Designing a nanobody against a DUF3224 protein

The target is a DUF3224 domain-containing protein from Actinomycetota, possibly a single domain of it. Its site spans several strands, a short helix and loops rich in acidic residues.

Target sequence: MGSGTMTTLEWQETTWDGRPAADVAAPKMTVAADTATVAGEIEGEVADRWLMTYAADGTARFVGLSTVTGTVAGRTGTFVLRHTGRYDAEGLHTDFTVVAGSGTGELAGIGGDGGLAHTGIEGEPTRYTFDPRFT

Starting nanobody, our first reference: EVQLVESGGGLVQAGGSLRLSCAASGFTFNINVMYWYRQAPGKEREWVAAIRRGGRAAYADSVKGRFTISRDNSKNTVYLQMNSLKPEDTAVYYCNVHVPRSLMVTDKYWGQGTQVTVSS

The predicted pose of the binder on its target:
């Protein structure tokens, strides 16, 4: 079980009917796209796509896919993560798994599970855990 | 409308204590993090402490061990207990909340501030 940090670089979020999400009050349905860097157990970059549902109180539930490009345990390649997550009073949390068969290069055959969390307190880092498995 | 009203400031001798309060309204507590900031004369506003709804708190290094942030969710009130006060703690203290419009976009709201003056 390894760990690390994630730093978001870009974020865009729109309602399903195409309005900027920040202009629409909850409840709402959105799609989001972001890019980020990751460090630690994974060294590299991610590109993410999310489907979000916001309740009237501003809490949210979402699913997503991440494309990871980088190095895990000295092996370089790409792979895909599938997330299920929430945003609530305890902050941001996801659980994720590696999509079977998605690994490329030296990461061919990679599997594993992990999670991503942010406390909700501005200035604190986004942290992840990852337990990679290789075949 | 989001409103934050601070109280409890005043003049105190070095080594003394004060308890600040911040009464909040106009937003939900289920996703809020409440903050205290301060601004000394001629200086930038600086972060002091934060607290999640569930009670996890974080502090600036300059106040750790001396200040305690707490909240009473039934009264929509946040507190800052300030012990072992030093002249360098002299500042206007502001209550602050970040109210999300979406995951990565928040509106920040400030109270009017309350003056804390610590004399030698």
């Amino acid at each position: 079980m390894g760990s690390g940090t994630m730093t978001t670089l870009e974020w865009q979020e729109t309602t399903w009917d195409g309005r900027p999400a920040a202009d629409v009050a909850a409840p709402k349905m959105t799609v989001a796209a972001d890019t980020a860097t990751v460090a630690g157990e994974i060294e590299g970059e991610v590109a993410d796509r999310w489907l979000m549902t916001y309740a009237a109180d501003g809490t949210a539930r979402f699913v997503g896919l991440s494309t990871v490009t980088g190095t895990v345990a000295g092996r370089t390649g790409t792979f895909v993560l599938r997330h299920t997550g929430r945003y609530d009073a305890e902050g941001l949390h996801t659980d994720f798994t590696v999509v079977a068969g998605s690994g490329t290069g030296e990461l061919a055959g990679i599997g594993g599970d992990g999670g991503l969390a942010h406390t909700g307190i501005e200035g604190e880092p986004t942290r992840y855990t990852f337990d990679p498995r290789f075949t | 409308e989001v409103q934050l009203v601070e109280s409890g400031g005043g003049l105190v001798q070095a080594g003394g204590s004060l308890r600040l309060s911040c009464a909040a309204s106009g937003f939900t507590f289920n996703i809020n993090v409440m903050y205290w900031y301060r601004q000394a004369p001629g200086k930038e506003r600086e972060w002091v402490a934060a607290i999640r709804r569930g009670g996890r708190a974080a502090y600036a290094d300059s106040v750790k061990g001396r200040f305690t942030i707490s909240r009473d969710n039934s009264k929509n009130t946040v507190y800052l207990q300030m012990n072992s006060l030093k002249p360098e703690d002299t500042a206007v203290y502001y209550c602050n909340v970040h109210v999300p419009r979406s995951l990565m976009v928040t509106d920040k709201y400030w109270g009017q501030g309350t003056q804390v003056t610590v004399s030698s």

Numbering is sequential along each chain, not by an antibody scheme. All structures and binding changes here are computed, not measured. Each candidate mutates the reference, the best binder design so far, and is compared with it.

1. Ser102Met changes a CDR3 serine that grazes target Glu13, Ala21, Ala22, Lys28 and Tyr54. The swap is predicted to leave a far weaker binder. No reliable complex emerges, perhaps because methionine is too long for this space. Serine stays.

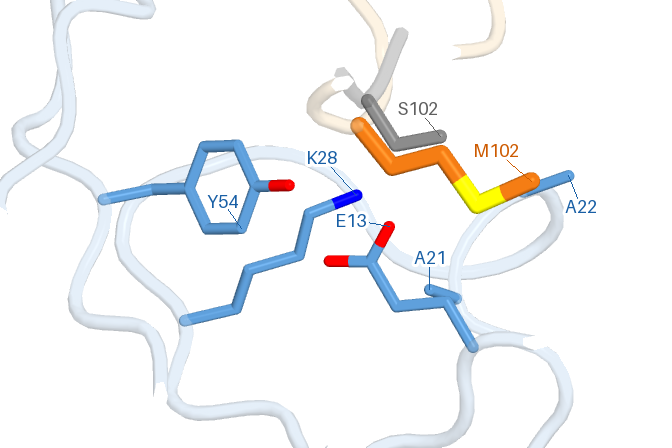
Ser102Met near target Glu13, Ala22 and Tyr54, with the old side chain gray, the new one orange and target residues blue. These views use one predicted model apiece and draw its polar contacts as dashes; the text follows the consensus of the predictions, so the two can differ.

2. Tyr35Met replaces a tyrosine that rests against target Glu122 and hydrogen-bonds to its backbone. Per the model, recognition is probably severely impaired. The binding geometry is uncertain, but methionine has no hydroxyl to make that bond. Tyrosine stays.

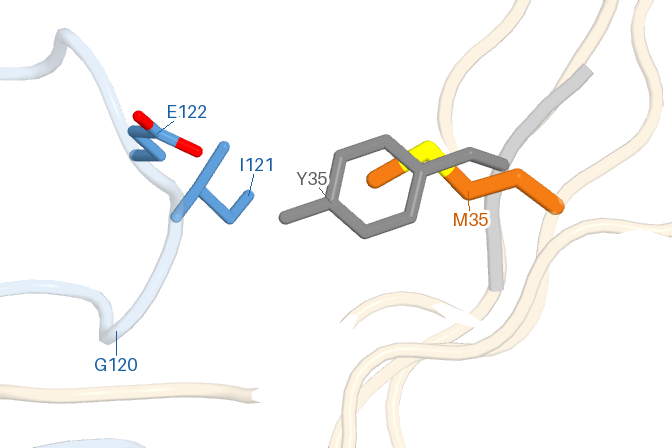
Tyr35Met beside target Ile121 and Glu122.

3. Arg56Tyr removes a CDR2 salt bridge with target Glu124. Its predicted affinity comes out far ahead, and it becomes the reference. Tyr56 only brushes target Ile121, which hardly explains the gain. Adjustments elsewhere may contribute: binder Ile31 reaches target Tyr87, and binder Arg52 bonds to the backbone of target Ala89.

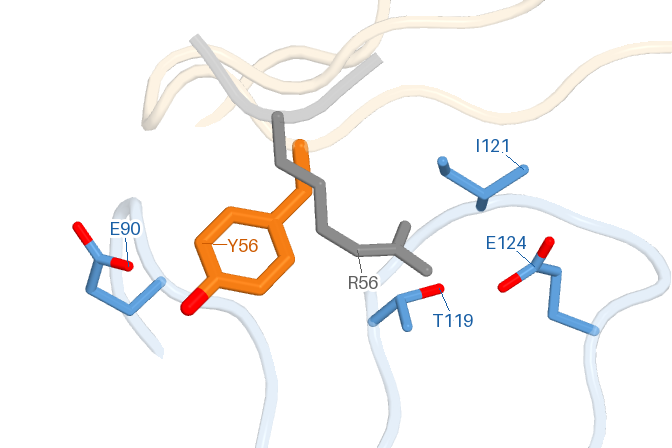
Arg56Tyr with target Thr119, Ile121 and Glu124.

4. Ile31Leu alters a CDR1 residue lying against target Gly58, Thr59, Tyr87 and Asp88. The model calls it about even. Leucine keeps all these partners except Tyr87, so a similar hydrophobic side chain seems to serve. The reference is unchanged.

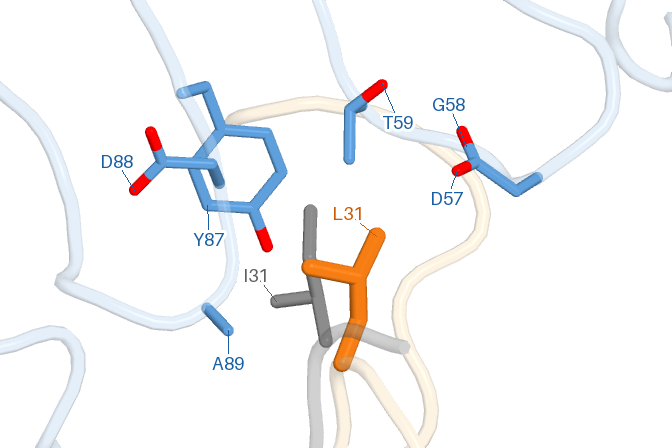
Ile31Leu with target Thr59, Tyr87 and Asp88.

5. Ile31Arg, Tyr35His, Ala50Leu and Arg53Leu change residues touching, respectively, the target's Tyr87 patch, Glu122, Ile121 and Ala89. The set is predicted to be highly unfavorable and is dropped. With no dependable structure and four changes, we cannot assign blame.

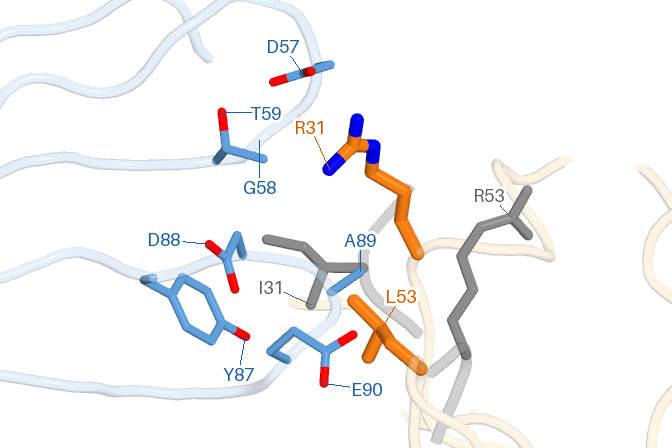
Ile31Arg and Arg53Leu, laid onto the earlier design's pose, near target Tyr87, Asp88 and Ala89.

6. Arg52Asn replaces a CDR2 arginine that salt-bridges target Glu90 and bonds to the backbone of Ala89 and Glu90. We can expect a stronger binder, and this becomes the reference. Asn52 hydrogen-bonds to the backbone of target Thr119, while binder Val33 meets target Gly120 and binder Gly54 makes a backbone bond with target Ala89. The shorter side chain may let the loop settle closer, although binder His98 loses its hydrogen bond to target Glu122.

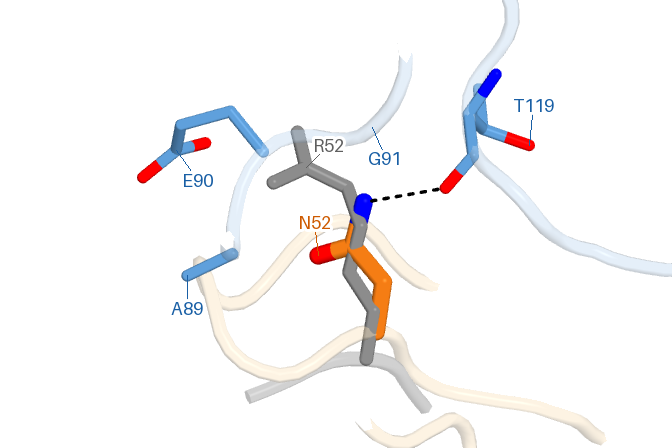
Arg52Asn with target Ala89, Glu90 and Thr119.

7. Phe29Asp, Val33Ile, Tyr56Lys and Ser102Ile come together. Phe29 skims target Asp57 and Gly58, Val33 covers Gly120 and Ile121, and Ser102 is loosely engaged. In this reference, Tyr56 lies against target Thr119, Ile121 and Glu124, hydrogen-bonding to the last. Recognition probably suffers, according to the model, so the reference stands. Ile33 keeps its partners and Ile102 gains packing, but Lys56 retains only Thr119, Asp29 sits near acidic Asp57, and binder Leu103 loses its backbone bond to target Tyr54. Any of these could matter.

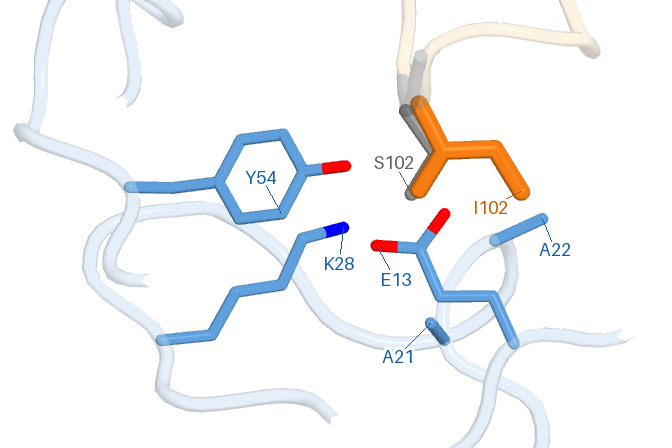
Ser102Ile with target Glu13, Ala21 and Ala22.

8. Asn52Glu changes the residue bonded to the backbone of target Thr119. Computed affinity falls far behind, and asparagine stays. No trustworthy complex is found. Plausibly, glutamate is repelled by target Glu90 and cannot donate the hydrogen bond.

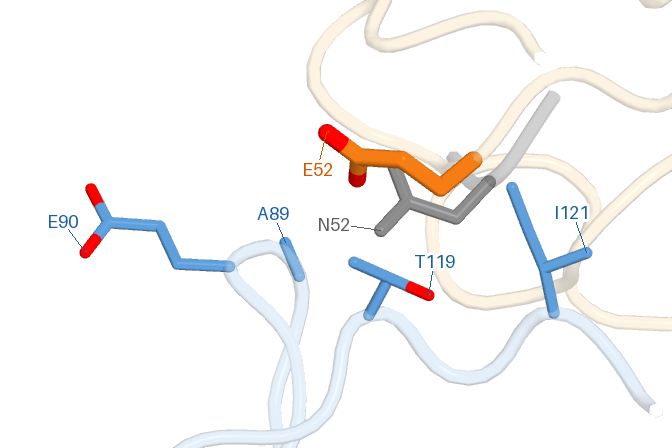
Asn52Glu near target Glu90 and Thr119.

9. Ser102Ala removes the hydroxyl from the lightly engaged CDR3 serine. The prediction is no real difference, so serine stays. Alanine nestles against target Ala21 and Ala22, and binder Leu103 adds a backbone bond to target Glu13. The hydroxyl appears dispensable.

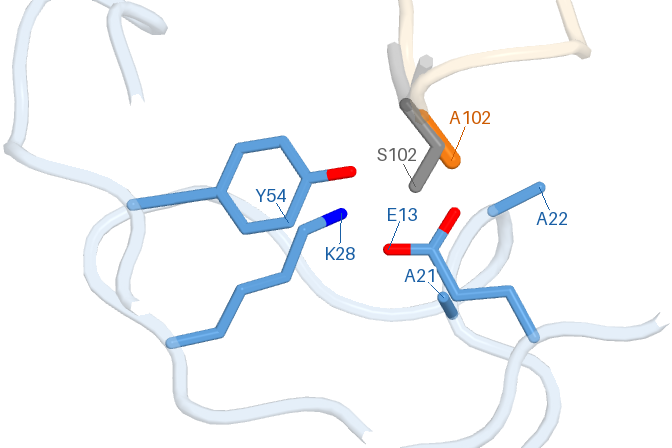
Ser102Ala with target Glu13, Ala21 and Ala22.

10. Asn52Thr again replaces the partner of target Thr119. It is modelled as unfavorable and is discarded. Threonine leans on target Ile121 instead, and binder Ile31 loses target Tyr87 and Asp88. Being small and polar seems insufficient; asparagine's amide may have the reach that threonine lacks.

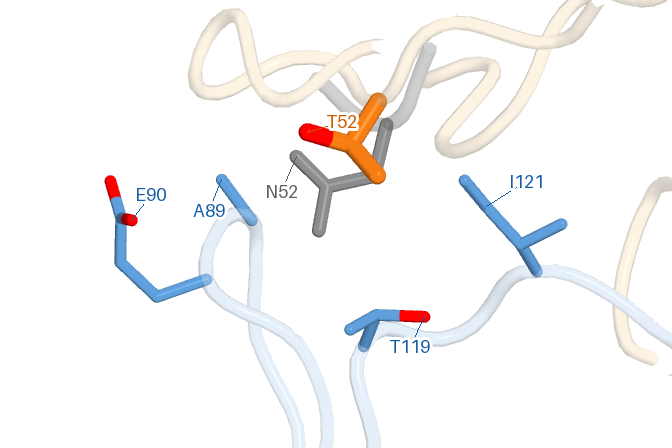
Asn52Thr with target Thr119 and Ile121.

11. Ser102Thr, Leu103Ile, Met104Arg and Thr106Lys rework CDR3. Ser102 makes glancing contacts, Leu103 lies against target Trp11, Tyr87 and Leu92, Met104 touches Trp11, and Thr106 has no steady partner. These swaps should yield a stronger binder, by prediction, and all four enter the reference. Thr102 fits against target Glu13, Ala21 and Ala22. Ile103 trades target Trp11 for Met52 and Phe62, keeping its backbone bond to Tyr54. Arg104 spans target Thr8 and Trp11, while Lys106 grazes Tyr87. Fuller packing probably helps, though no mutation can be credited alone.

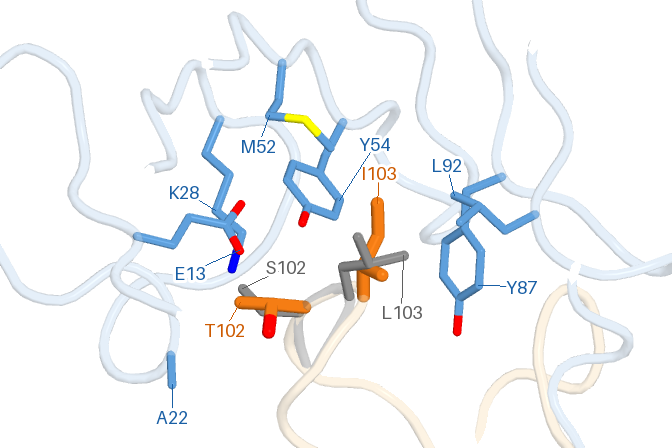
Leu103Ile and Ser102Thr with target Glu13, Ala22, Met52, Tyr87 and Leu92.

12. Asn30Ile, Asn52Arg, Thr102Ala and Arg104Leu change residues touching, respectively, target Asp57, Thr119, the Glu13/Ala21/Ala22 patch, and Thr8 and Trp11. The model suggests sharply impaired recognition, and none is kept. Ile30 leaves Asp57, Arg52 turns to Glu90, Ala102 retains only Ala21, and Leu104 only Trp11. Binder Gly54 also loses its backbone bond. The reversal at 52 probably contributes, given candidate 6.

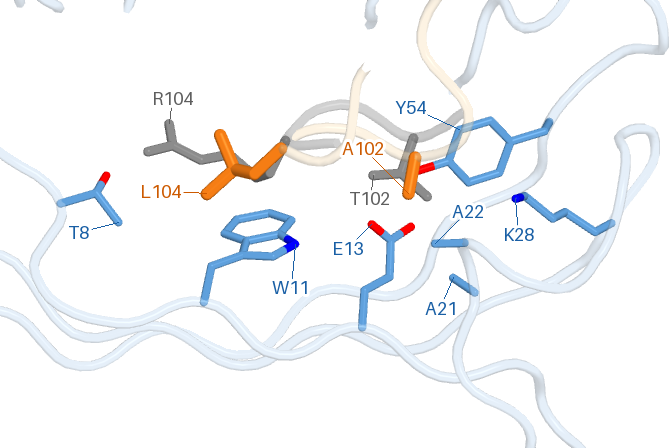
Thr102Ala and Arg104Leu with target Thr8, Trp11 and Ala21.

13. Asn30Asp, Tyr35Phe, Ile51Leu and Thr102Ile alter, respectively, the contact with target Asp57, the bond to Glu122, a slight touch on Ile121 and the packing around Ala21. Predicted affinity trails far behind, so the reference holds. Asp30 brings like charges together, and Phe35 rests on Ile121 without the hydrogen bond; both are plausible costs. Leu51 changes little. Ile102 adds target Tyr54, but binder Ile103 loses target Phe62.

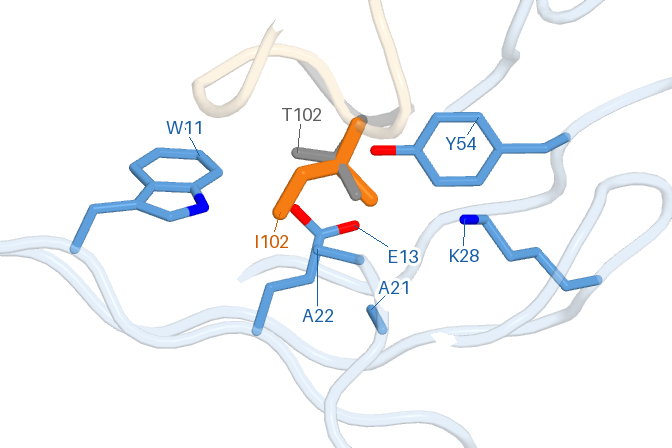
Thr102Ile with target Glu13, Ala21, Ala22 and Tyr54.

14. Tyr35Arg, Ile51Arg, Arg53Lys and Tyr56Asn replace residues at, respectively, target Glu122, Ile121, Ala89 and the Thr119/Ile121/Glu124 surface. The computed verdict is far worse, and the set is rejected. Arg51 and Lys53 keep their partners, and Arg35 salt-bridges Glu122. However, the backbone bond there disappears, Asn56 holds only Thr119, and binder Ile103 loses target Phe62. The new charge pair apparently cannot compensate.

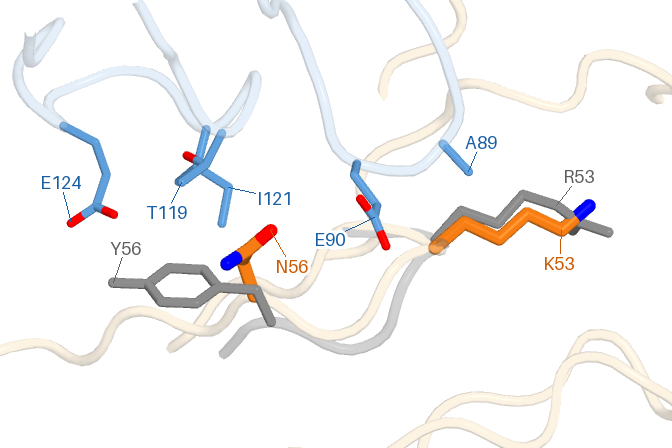
Tyr56Asn and Arg53Lys with target Ala89, Thr119 and Glu124.

15. Ile31Gln changes the residue now resting on target Thr59, Tyr87 and Asp88. It is predicted to be unfavorable, so isoleucine stays. Glutamine merely skims target Asp57, Thr59 and Ala89, and binder Ile103 loses target Phe62. Since leucine was tolerated, this spot probably prefers hydrophobic packing.

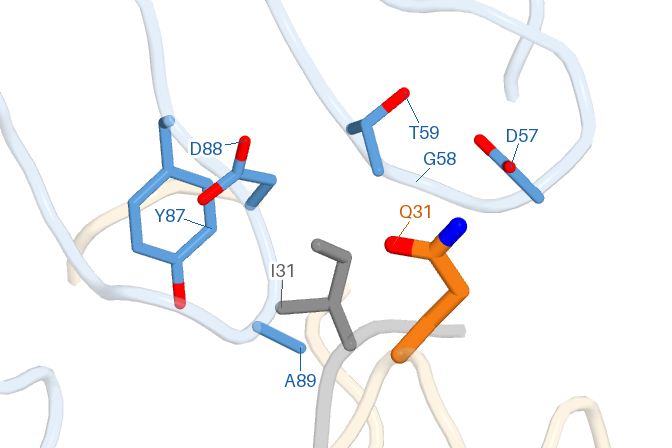
Ile31Gln with target Thr59, Tyr87 and Asp88.

16. Ile31Met, Ala50Val, Tyr56Asn and Pro100Tyr come together. Ile31 and Pro100 both touch target Tyr87, while Ala50 and Tyr56 both touch Ile121. The expected result is a far weaker binder, which is not kept. Met31 and Val50 still pack, but Asn56 makes only faint contact, and Tyr100 leaves Tyr87 to bond with the backbone of target Gly120. Binder Ile103 again loses target Phe62. Lost packing may be responsible, though the causes cannot be separated.

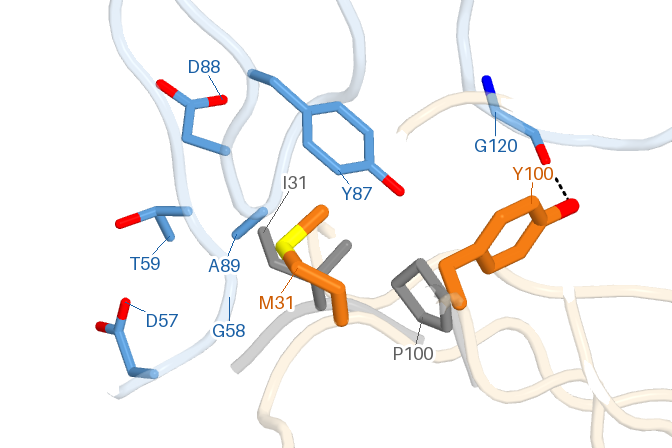
Ile31Met and Pro100Tyr with target Gly58, Tyr87, Asp88 and Gly120.

The best design overall is candidate 11, carrying Arg52Asn, Arg56Tyr, Ser102Thr, Leu103Ile, Met104Arg and Thr106Lys. It is predicted to bind far better than the starting nanobody, with a confidently modelled interface.

Final sequence: EVQLVESGGGLVQAGGSLRLSCAASGFTFNINVMYWYRQAPGKEREWVAAINRGGYAAYADSVKGRFTISRDNSKNTVYLQMNSLKPEDTAVYYCNVHVPRTIRVKDKYWGQGTQVTVSS

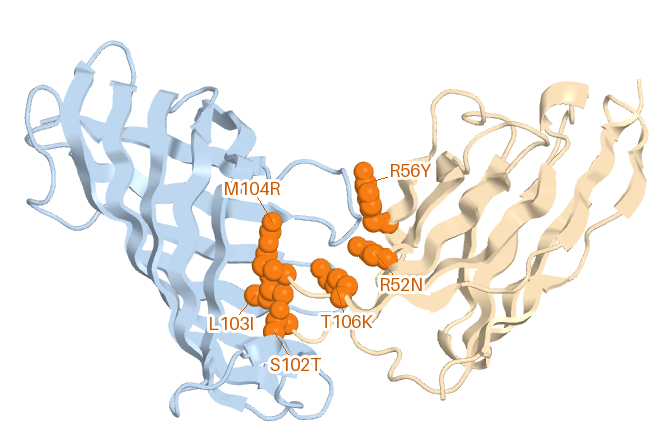
The final complex, with the target pale blue, the binder pale orange and side chains that differ from the start as orange spheres.

What does this target want? Along its stretch from Thr119 to Glu124, the predictions favor binder Tyr35 and Asn52 as hydrogen-bond partners for the backbone, with Tyr56 covering the surface. Beside target Tyr87, they favor isoleucine or leucine at binder position 31. In CDR3, they favor a compact residue at 102, hydrophobic Ile103 reaching target Met52, Phe62 and Leu92, and Arg104 against target Trp11, although the last two choices are supported only as part of a group.

The predictions argue against methionine at binder positions 35 and 102, glutamine at 31, and glutamate or threonine at 52. Acidic side chains near target Glu90 or Asp57 look risky. Yet opposite charge is no guarantee: at positions 52 and 56, the modelled binding improves when a neutral side chain replaces a salt-bridging arginine.